Client: We have a minibinder of 63 residues designed against D,D-heptose 1,7-bisphosphate phosphatase from Bacteria, and I want to learn what makes it better or worse.
The target sequence is MTTQAIFLDRDGTLNEDPGYLGDPLKVKIFPGVGEALSRLKNNYHFKLIVISNQSGISRGLITEKQVYSVNRMVNTLLAKHNVQIDAFYFCPHHPDFSTAEESECRKPSTQMILRAAEEHNINLSGSYFVGDSVADIKCGLNAGLKTILVKTGNGRESLSILQKENKIPSFVADNFSEVSNYIINDSTGVNN
The starting binder is MKLTPEEKEKILREAIEIVDDAAYAAYKKTEGGKKFGIFNGEDEPEVKAPKRILALMEFLEKN
What is the target, and where does the binder sit?

Consultant: The target is a bacterial enzyme that removes a phosphate from a heptose sugar used to build lipopolysaccharide. The site combines helices, an exposed strand and nearby loops. Binder helix 1 runs past target Leu25, Lys65, Tyr68 and Arg72. Binder strand 1 pairs with the target strand around Phe88, and binder helix 2 rests near target Thr76, Ala79 and Lys80. Charges are mixed: Lys65 and Arg72 are positive, Asp23, Glu64 and Asp86 negative. Every structure and every verdict on binding here is computed; nothing has been measured. Whether any design really binds is unknown.

Client: Take the starting design as the parent. What does p.Arg13His/p.Gly37Tyr/p.Ile53Leu/p.Leu54Asp do?

Consultant: This mutant is expected to be a far weaker binder, so the parent stays. Leu54 packs against target Ala79 and Lys80, whereas Asp54 only grazes Lys80. Leu53 has little hold on target Thr76, where Ile53 packs. His13 replaces a salt bridge to target Asp23 with a hydrogen bond. Tyr37 does gain packing on target Glu64, Phe90 and Pro92. Asp is shorter than Leu, which may explain the lost contact at 54, but the four mutations can't be separated.

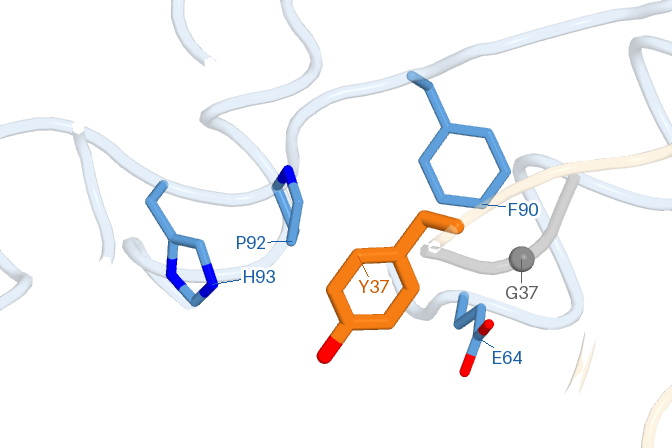
p.Gly37Tyr near target Glu64, Phe90, Pro92 and His93, with the old side chain gray, the new one orange and the target's residues blue. Only one of the repeated predictions is pictured each time, with dashes for its possible hydrogen bonds; the discussion ignores those that don't recur across predictions.

Client: And p.Phe39Gln/p.Ile53Gly, on that same parent?

Consultant: No real change is predicted, and the parent stays. Gln39 gives up Phe39's packing on target Arg72, but its side chain hydrogen-bonds to target Asn71 and to the backbone of Tyr68. The backbone pairing with target Phe88 survives. Gly53 loses the packing on target Thr76, while binder Phe36 picks up Tyr89 and Met112. Gln's polar contacts probably help offset the losses.

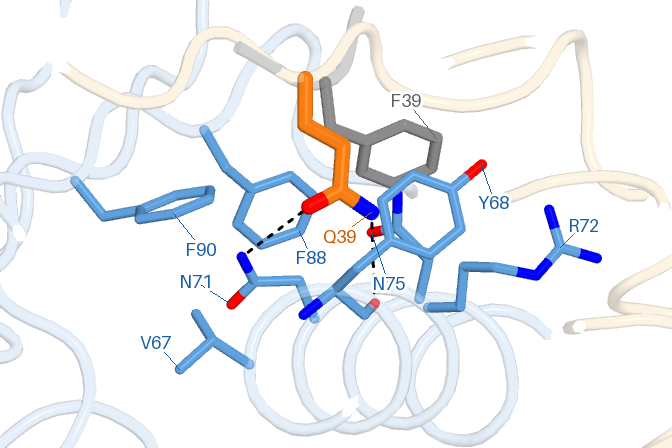
p.Phe39Gln with target Val67, Tyr68, Asn71, Arg72, Asn75, Phe88 and Phe90.

Client: What about p.Tyr27Lys/p.Leu54Glu?

Consultant: It is expected to be a weaker binder, and the parent is kept. Lys27 still packs on target Tyr68 but loses Tyr27's hydrogen bond to Glu64. Glu54 scarcely meets target Thr76 and Lys80, so Leu54's packing on Ala79 and Lys80 goes. Binder Ala23 also lets go of Tyr68 and Arg72. Neither new side chain forms a salt bridge, so the likely lesson is that an opposite charge nearby doesn't guarantee a useful contact.

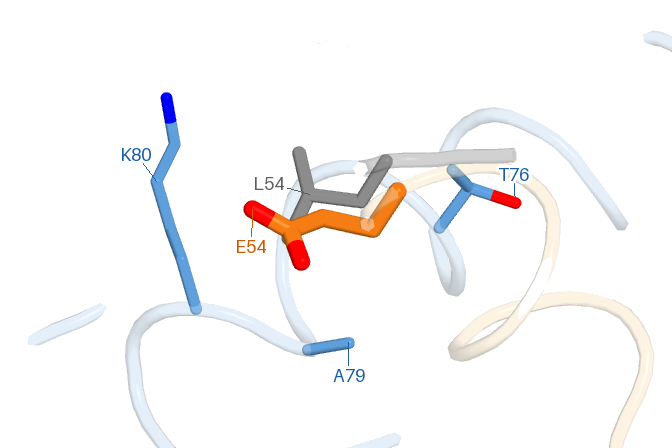
p.Leu54Glu with target Thr76, Ala79 and Lys80.

Client: Next, p.Arg13Asn/p.Asn40Ser.

Consultant: A weaker binder again, by prediction; the parent holds. Asn13 keeps the packing on target Leu25 but not the salt bridge to Asp23. Ser40 loses Asn40's hydrogen bond to target His120 and only brushes its neighbors. The plausible reason is that Asn has no charge to offer Asp23 and Ser is too short to replace Asn, though the two effects aren't isolated.

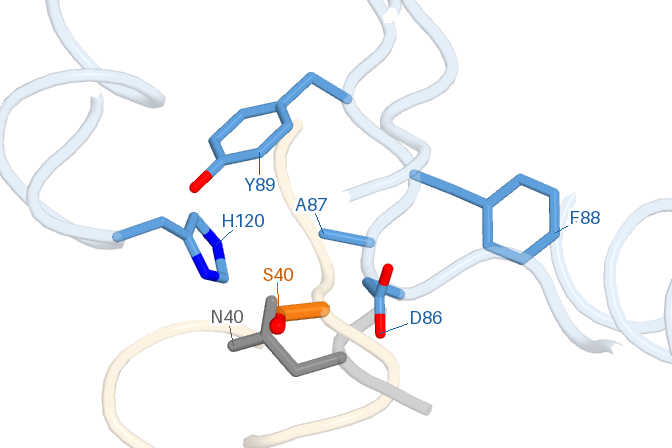
p.Asn40Ser with target Asp86, Ala87, Phe88, Tyr89 and His120.

Client: How does p.Asp21Asn/p.Phe39Tyr fare?

Consultant: About level with the parent, which therefore stays. Asn21 holds target Lys65 by a hydrogen bond instead of a salt bridge. Tyr39 keeps the packing on Tyr68 and Phe88 and the backbone pairing with Phe88, though it loses Asn71 and Arg72. Both Phe and Tyr bring an aromatic ring, which probably explains why 39 tolerates the swap.

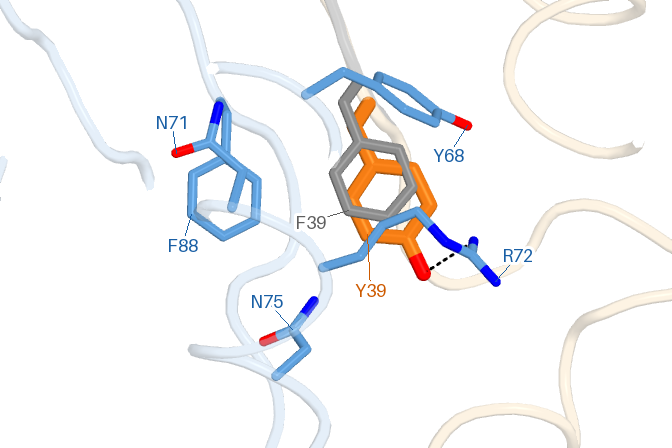
p.Phe39Tyr with target Tyr68, Asn71, Arg72, Asn75 and Phe88.

Client: Then p.Asp20Glu/p.Phe36Leu/p.Glu42Asn/p.Ala49Leu?

Consultant: This one is expected to bind more weakly, and the parent remains. Glu20 preserves the hydrogen bond to target Ser69 and the salt bridge to Arg72. Leu36, however, leaves target Cys105 and Arg115 for Pro92. Asn42 and Leu49 find no lasting partner, and binder Tyr27 loses its hydrogen bond to Glu64. Leu lacks Phe's aromatic ring, which may be part of the cost, but no single mutation can be blamed.

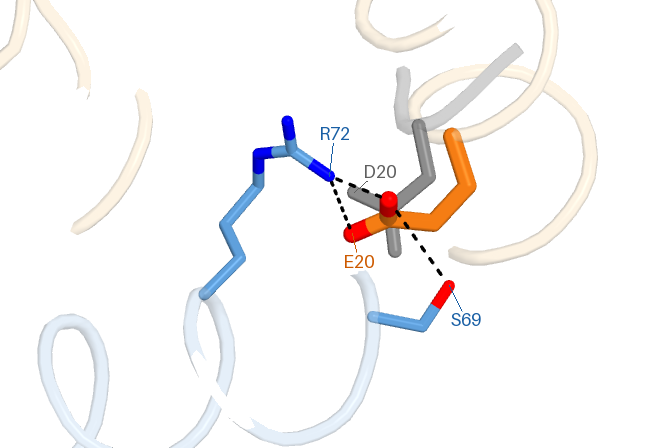
p.Asp20Glu with target Ser69 and Arg72.

Client: And p.Tyr24Glu/p.Phe39Tyr?

Consultant: It is expected to be a stronger binder, so both mutations carry forward into a new parent. Tyr24 touches target Glu64, Lys65 and Tyr68; Glu24 exchanges all that for a salt bridge with Lys65. Tyr39 retains every contact of Phe39. Binder Ile16 gains target Pro24 and Val19 gains Arg72, while Ala23 loses Tyr68. Since p.Phe39Tyr brings no gain alongside p.Asp21Asn, the new charge opposite Lys65 is the likelier help, though it isn't tested alone.

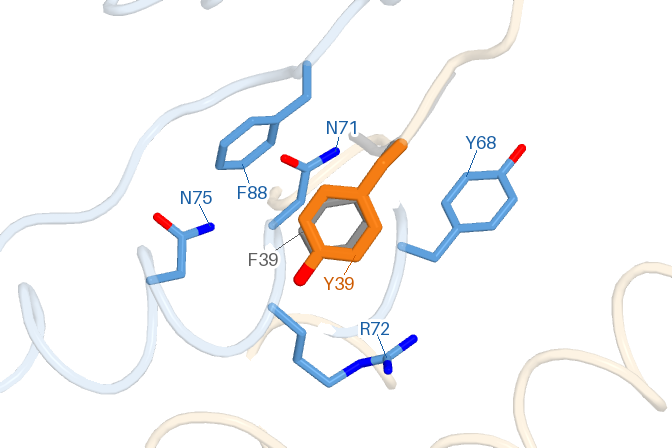
p.Phe39Tyr with target Tyr68, Asn71, Arg72, Asn75 and Phe88.

Client: On this parent, what does p.Ala23Trp/p.Tyr39Leu/p.Gly41His/p.Glu46Trp do?

Consultant: The mutant is expected to be a weaker binder; the parent is unchanged. Trp23 gains packing on target Lys65, Tyr68 and Arg72. Against that, Leu39 and His41 hold nothing steadily, so the backbone pairings with target Phe88 and Asp86 vanish. Trp46 also gives up Glu46's salt bridge to Arg72. Trp is far bulkier than Ala, so its gain at 23 may come at the strand's expense.

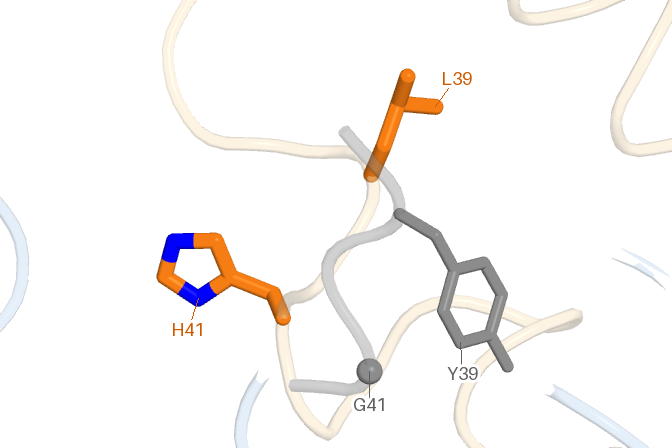
p.Tyr39Leu and p.Gly41His, with the old binder laid onto the new pose and no target residue close enough to be drawn.

Client: What of p.Leu12Val/p.Asp20Lys/p.Tyr27Phe/p.Glu42Asp?

Consultant: Far weaker, by prediction, and the parent stays. The model can't settle on one placement, so there are no new contacts to read. In the parent, Leu12 packs on target Leu25, Asp20 bonds to Ser69 and Arg72, Tyr27 packs on Tyr68, and Glu42 forms a salt bridge with Lys47. Lys20 would set a positive charge where Asp20 meets positive Arg72, a likely but unisolated problem.

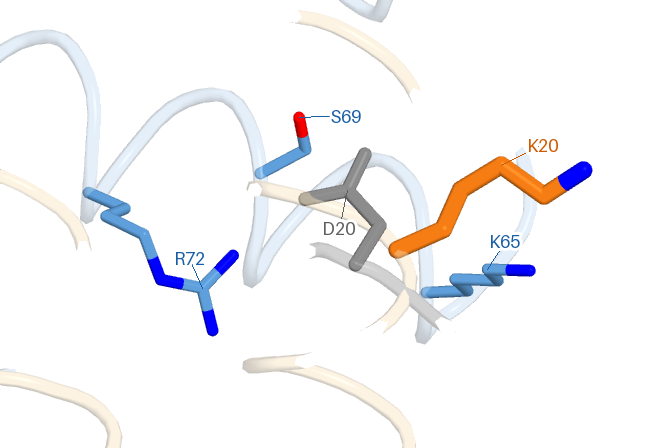
p.Asp20Lys laid onto the earlier design's pose, with target Lys65, Ser69 and Arg72.

Client: Now p.Asp21Ser/p.Glu24Arg/p.Ile38Pro/p.Leu54Met.

Consultant: Again a far weaker binder is expected, and the parent is retained. The whole binder shifts. Ser21 and Arg24 both lose salt bridges to target Lys65, and Arg24 now crowds it with a like charge. Pro38 moves from target Tyr89 to Phe90, and Met54 from Ala79 and Lys80 to Thr76 and Leu77. Losing two negative charges beside Lys65 is a reasonable suspect, among four changes.

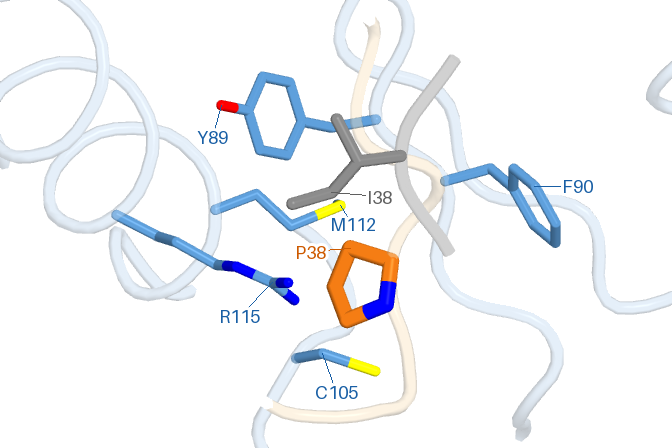
p.Ile38Pro with the old binder laid onto the new pose, and target Tyr89, Phe90, Cys105, Met112 and Arg115.

Client: And p.Ala23Gly/p.Pro50Val/p.Ile53Leu/p.Leu54Lys?

Consultant: A stronger binder is expected, and all four mutations join the parent. Gly23 touches target Arg72 as lightly as Ala23 does. Val50 keeps Asn75 and Thr76 but drops Arg72, which Leu53 takes up in place of Thr76. Lys54 still packs on Ala79 and Lys80. Elsewhere, binder Glu17 gains a salt bridge to Lys65, and Lys35 loses one to Glu101. The extra negative charge at Lys65 may help, but the contacts don't show which mutation matters.

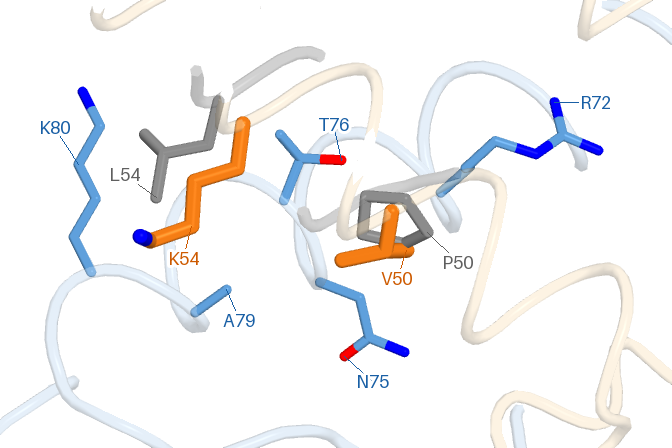
p.Pro50Val and p.Leu54Lys with target Arg72, Asn75, Thr76, Ala79 and Lys80.

Client: From there, p.Asp20Ala/p.Tyr39Phe/p.Glu42Met/p.Glu46Arg?

Consultant: Predicted binding drops sharply, and the parent stands. No reliable placement emerges. The parent's Asp20 and Glu46 both form salt bridges with target Arg72, and Glu42 forms one with Lys47. Ala20 and Met42 are uncharged, while Arg46 would face Arg72 with a like charge. Losing these charge pairs is the likely trouble, though their shares are unknown.

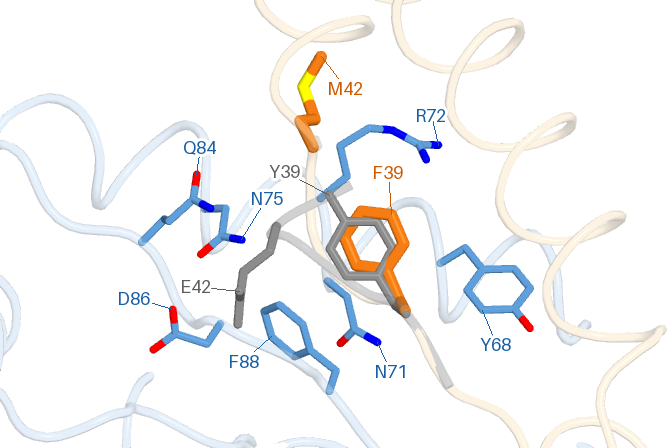
p.Tyr39Phe and p.Glu42Met with target Tyr68, Asn71, Arg72, Asn75, Gln84, Asp86 and Phe88.

Client: Does p.Val19Asp/p.Asn40Val change anything?

Consultant: Yes, it is expected to be a weaker binder, so the parent stays. Asp19 still packs on target Arg72 and its backbone gains a hydrogen bond there, yet no salt bridge appears. Val40 only skims Asp86 and Ala87. Farther off, Ile16 loses target Met73, Leu53 moves from Arg72 back to Thr76, and the backbone of Ile38 loses its hydrogen bond to Tyr68. The contacts at the two mutated positions don't explain the drop.

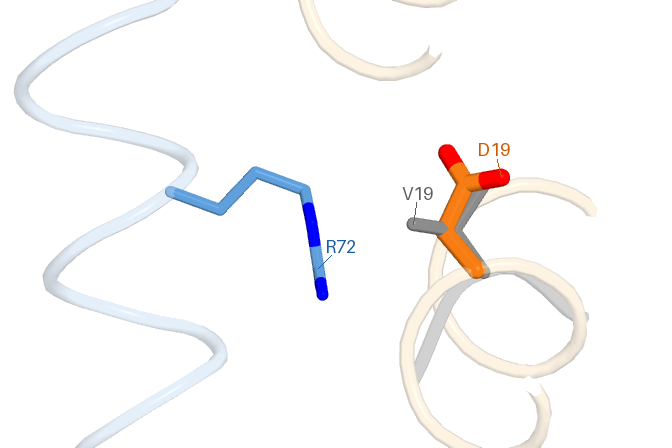
p.Val19Asp with target Arg72.

Client: How about p.Asp20Tyr/p.Lys54Arg?

Consultant: It is expected to be a much weaker binder; the parent is kept. The placement is lost. Asp20 in the parent packs on target Lys65 and Ser69, hydrogen-bonds to Ser69 and forms a salt bridge with Arg72. Tyr20 is larger and carries no negative charge. Arg54 at least keeps Lys54's positive charge, so position 20 is the likelier culprit, without proof.

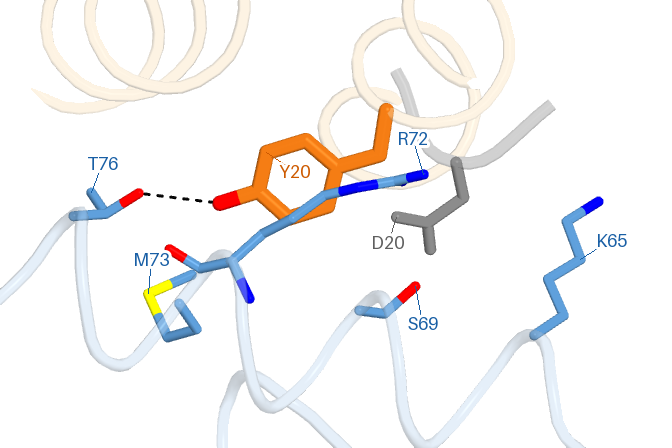
p.Asp20Tyr with target Lys65, Ser69, Arg72, Met73 and Thr76.

Client: And p.Glu17Ile/p.Glu24Tyr?

Consultant: Much weaker, according to the prediction, with no dependable pose; the parent remains. Glu17 holds target Lys65 by a salt bridge, whereas Glu24 now only skims that residue. Ile17 can't supply the charge, which makes it a likely contributor. Tyr24 restores the starting residue, and its share is unclear.

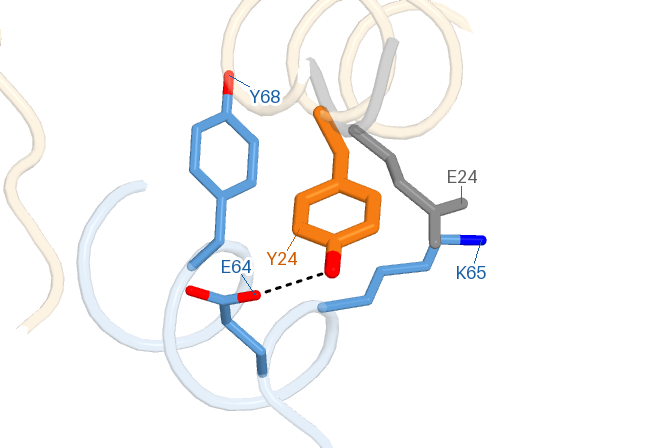
p.Glu24Tyr with target Glu64, Lys65 and Tyr68.

Client: What does p.Tyr39Phe/p.Glu42Ser do?

Consultant: Essentially nothing: predicted strength matches the parent, which stays. Phe39 keeps all of Tyr39's packing and the backbone pairing with target Phe88. Ser42 loses the salt bridge to Lys47 but keeps its backbone pairing with Asp86 and adds a hydrogen bond there. It also removes a like charge beside Asp86, which may balance the loss.

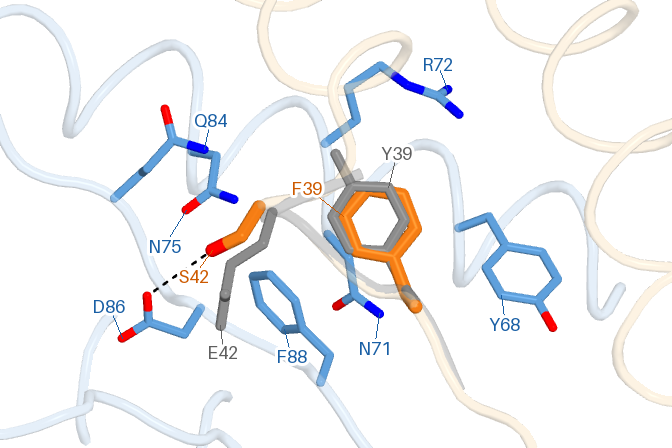
p.Tyr39Phe and p.Glu42Ser with target Tyr68, Asn71, Arg72, Asn75, Gln84, Asp86 and Phe88.

Client: Then p.Arg13Val/p.Glu17Gln/p.Tyr27Trp/p.Ala49Thr?

Consultant: A far weaker binder is expected, and the parent is unchanged. The model finds no trustworthy placement. In the parent, Arg13 pairs with target Asp23, Glu17 with Lys65, and Tyr27 packs on Tyr68; Ala49 barely meets Arg72. Val13 and Gln17 erase two charges that have opposite partners, a probable cause, though Trp27 may contribute.

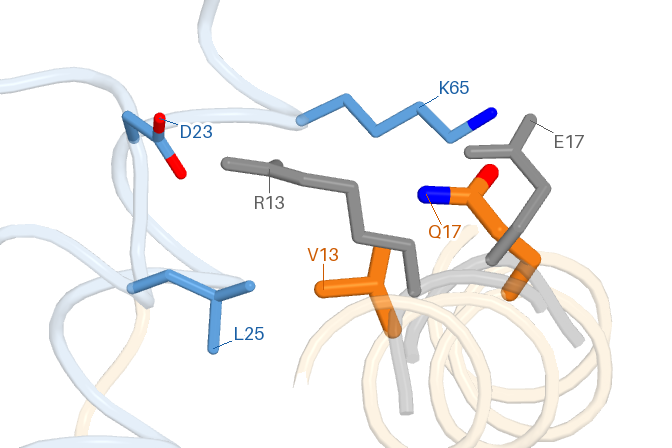
p.Arg13Val and p.Glu17Gln laid onto the earlier design's pose, with target Asp23, Leu25 and Lys65.

Client: And p.Asp20Trp/p.Tyr27Phe?

Consultant: This mutant too is expected to bind far more weakly, so the parent holds. Its placement can't be pinned down. Trp20 is bulky and uncharged where Asp20 meets target Lys65, Ser69 and Arg72. Phe27 keeps the ring that packs on Tyr68 but lacks the hydroxyl. The change at 20 is the more drastic and the likelier cause.

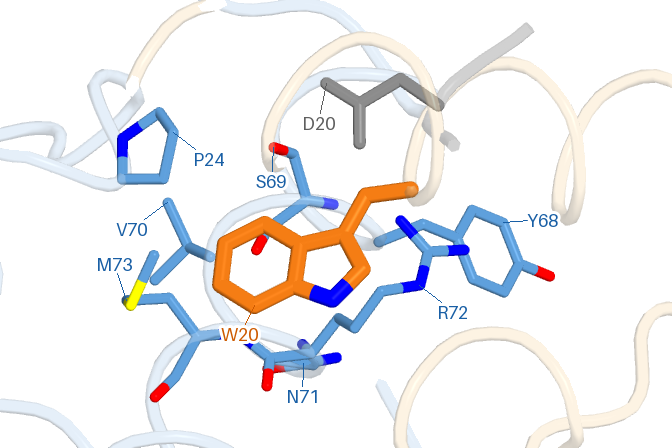
p.Asp20Trp laid onto the earlier design's pose, with target Pro24, Tyr68, Ser69, Val70, Asn71, Arg72 and Met73.

Client: That covers every mutant. Which design comes out best?

Consultant: The parent that already carries p.Ala23Gly/p.Tyr24Glu/p.Phe39Tyr/p.Pro50Val/p.Ile53Leu/p.Leu54Lys. It is expected to be a far stronger binder than the starting design, with a confidently predicted interface.
The final sequence is MKLTPEEKEKILREAIEIVDDAGEAAYKKTEGGKKFGIYNGEDEPEVKAVKRLKALMEFLEKN

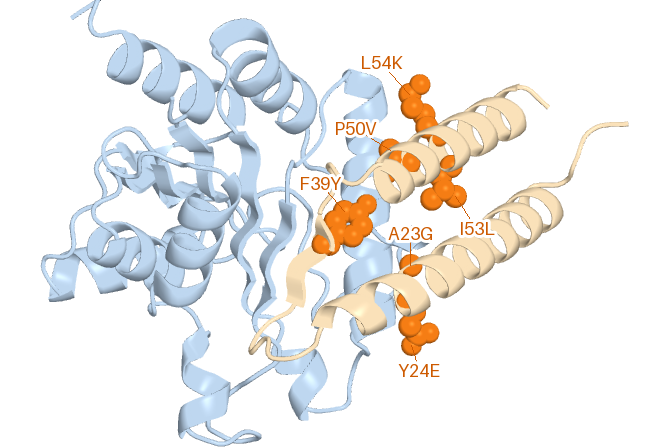
The whole final complex, with the target pale blue, the binder pale orange, and the side chains that differ from the start shown as orange spheres.

Client: So what does this target want from a binder?

Consultant: The predictions favor negative side chains on helix 1 facing target Lys65 and Arg72. Asp20 is the clearest case: Glu, Lys, Ala, Tyr and Trp there all appear in weaker mutants, though always with other mutations. Keep Glu17 too, and Asp21, where Asn seems tolerable. Glu24 suits the site better than Arg, and probably better than Tyr. On helix 2, Glu46 adds a further partner for Arg72.

Arg13 is the positive exception, because it faces target Asp23; His, Asn and Val all coincide with losses. Tyr27 is worth keeping against Tyr68, since Lys, Phe and Trp fare no better in their combinations.

On the strand, position 39 favors an aromatic residue beside Tyr68 and Phe88. Phe and Tyr look interchangeable, and Gln can also hold the pairing, but Leu appears where that pairing is lost. Position 42 accepts Glu or Ser.

On helix 2, position 54 needs a side chain that packs on Ala79 and Lys80. Leu and Lys do; Asp, Glu and Met don't in their mutants. Val50 and Leu53 belong to the best design, but their separate value is unknown.

Above all, avoid positive or bulky uncharged residues where helix 1 meets Lys65 and Arg72, and don't trade the strand pairing for one large new contact elsewhere.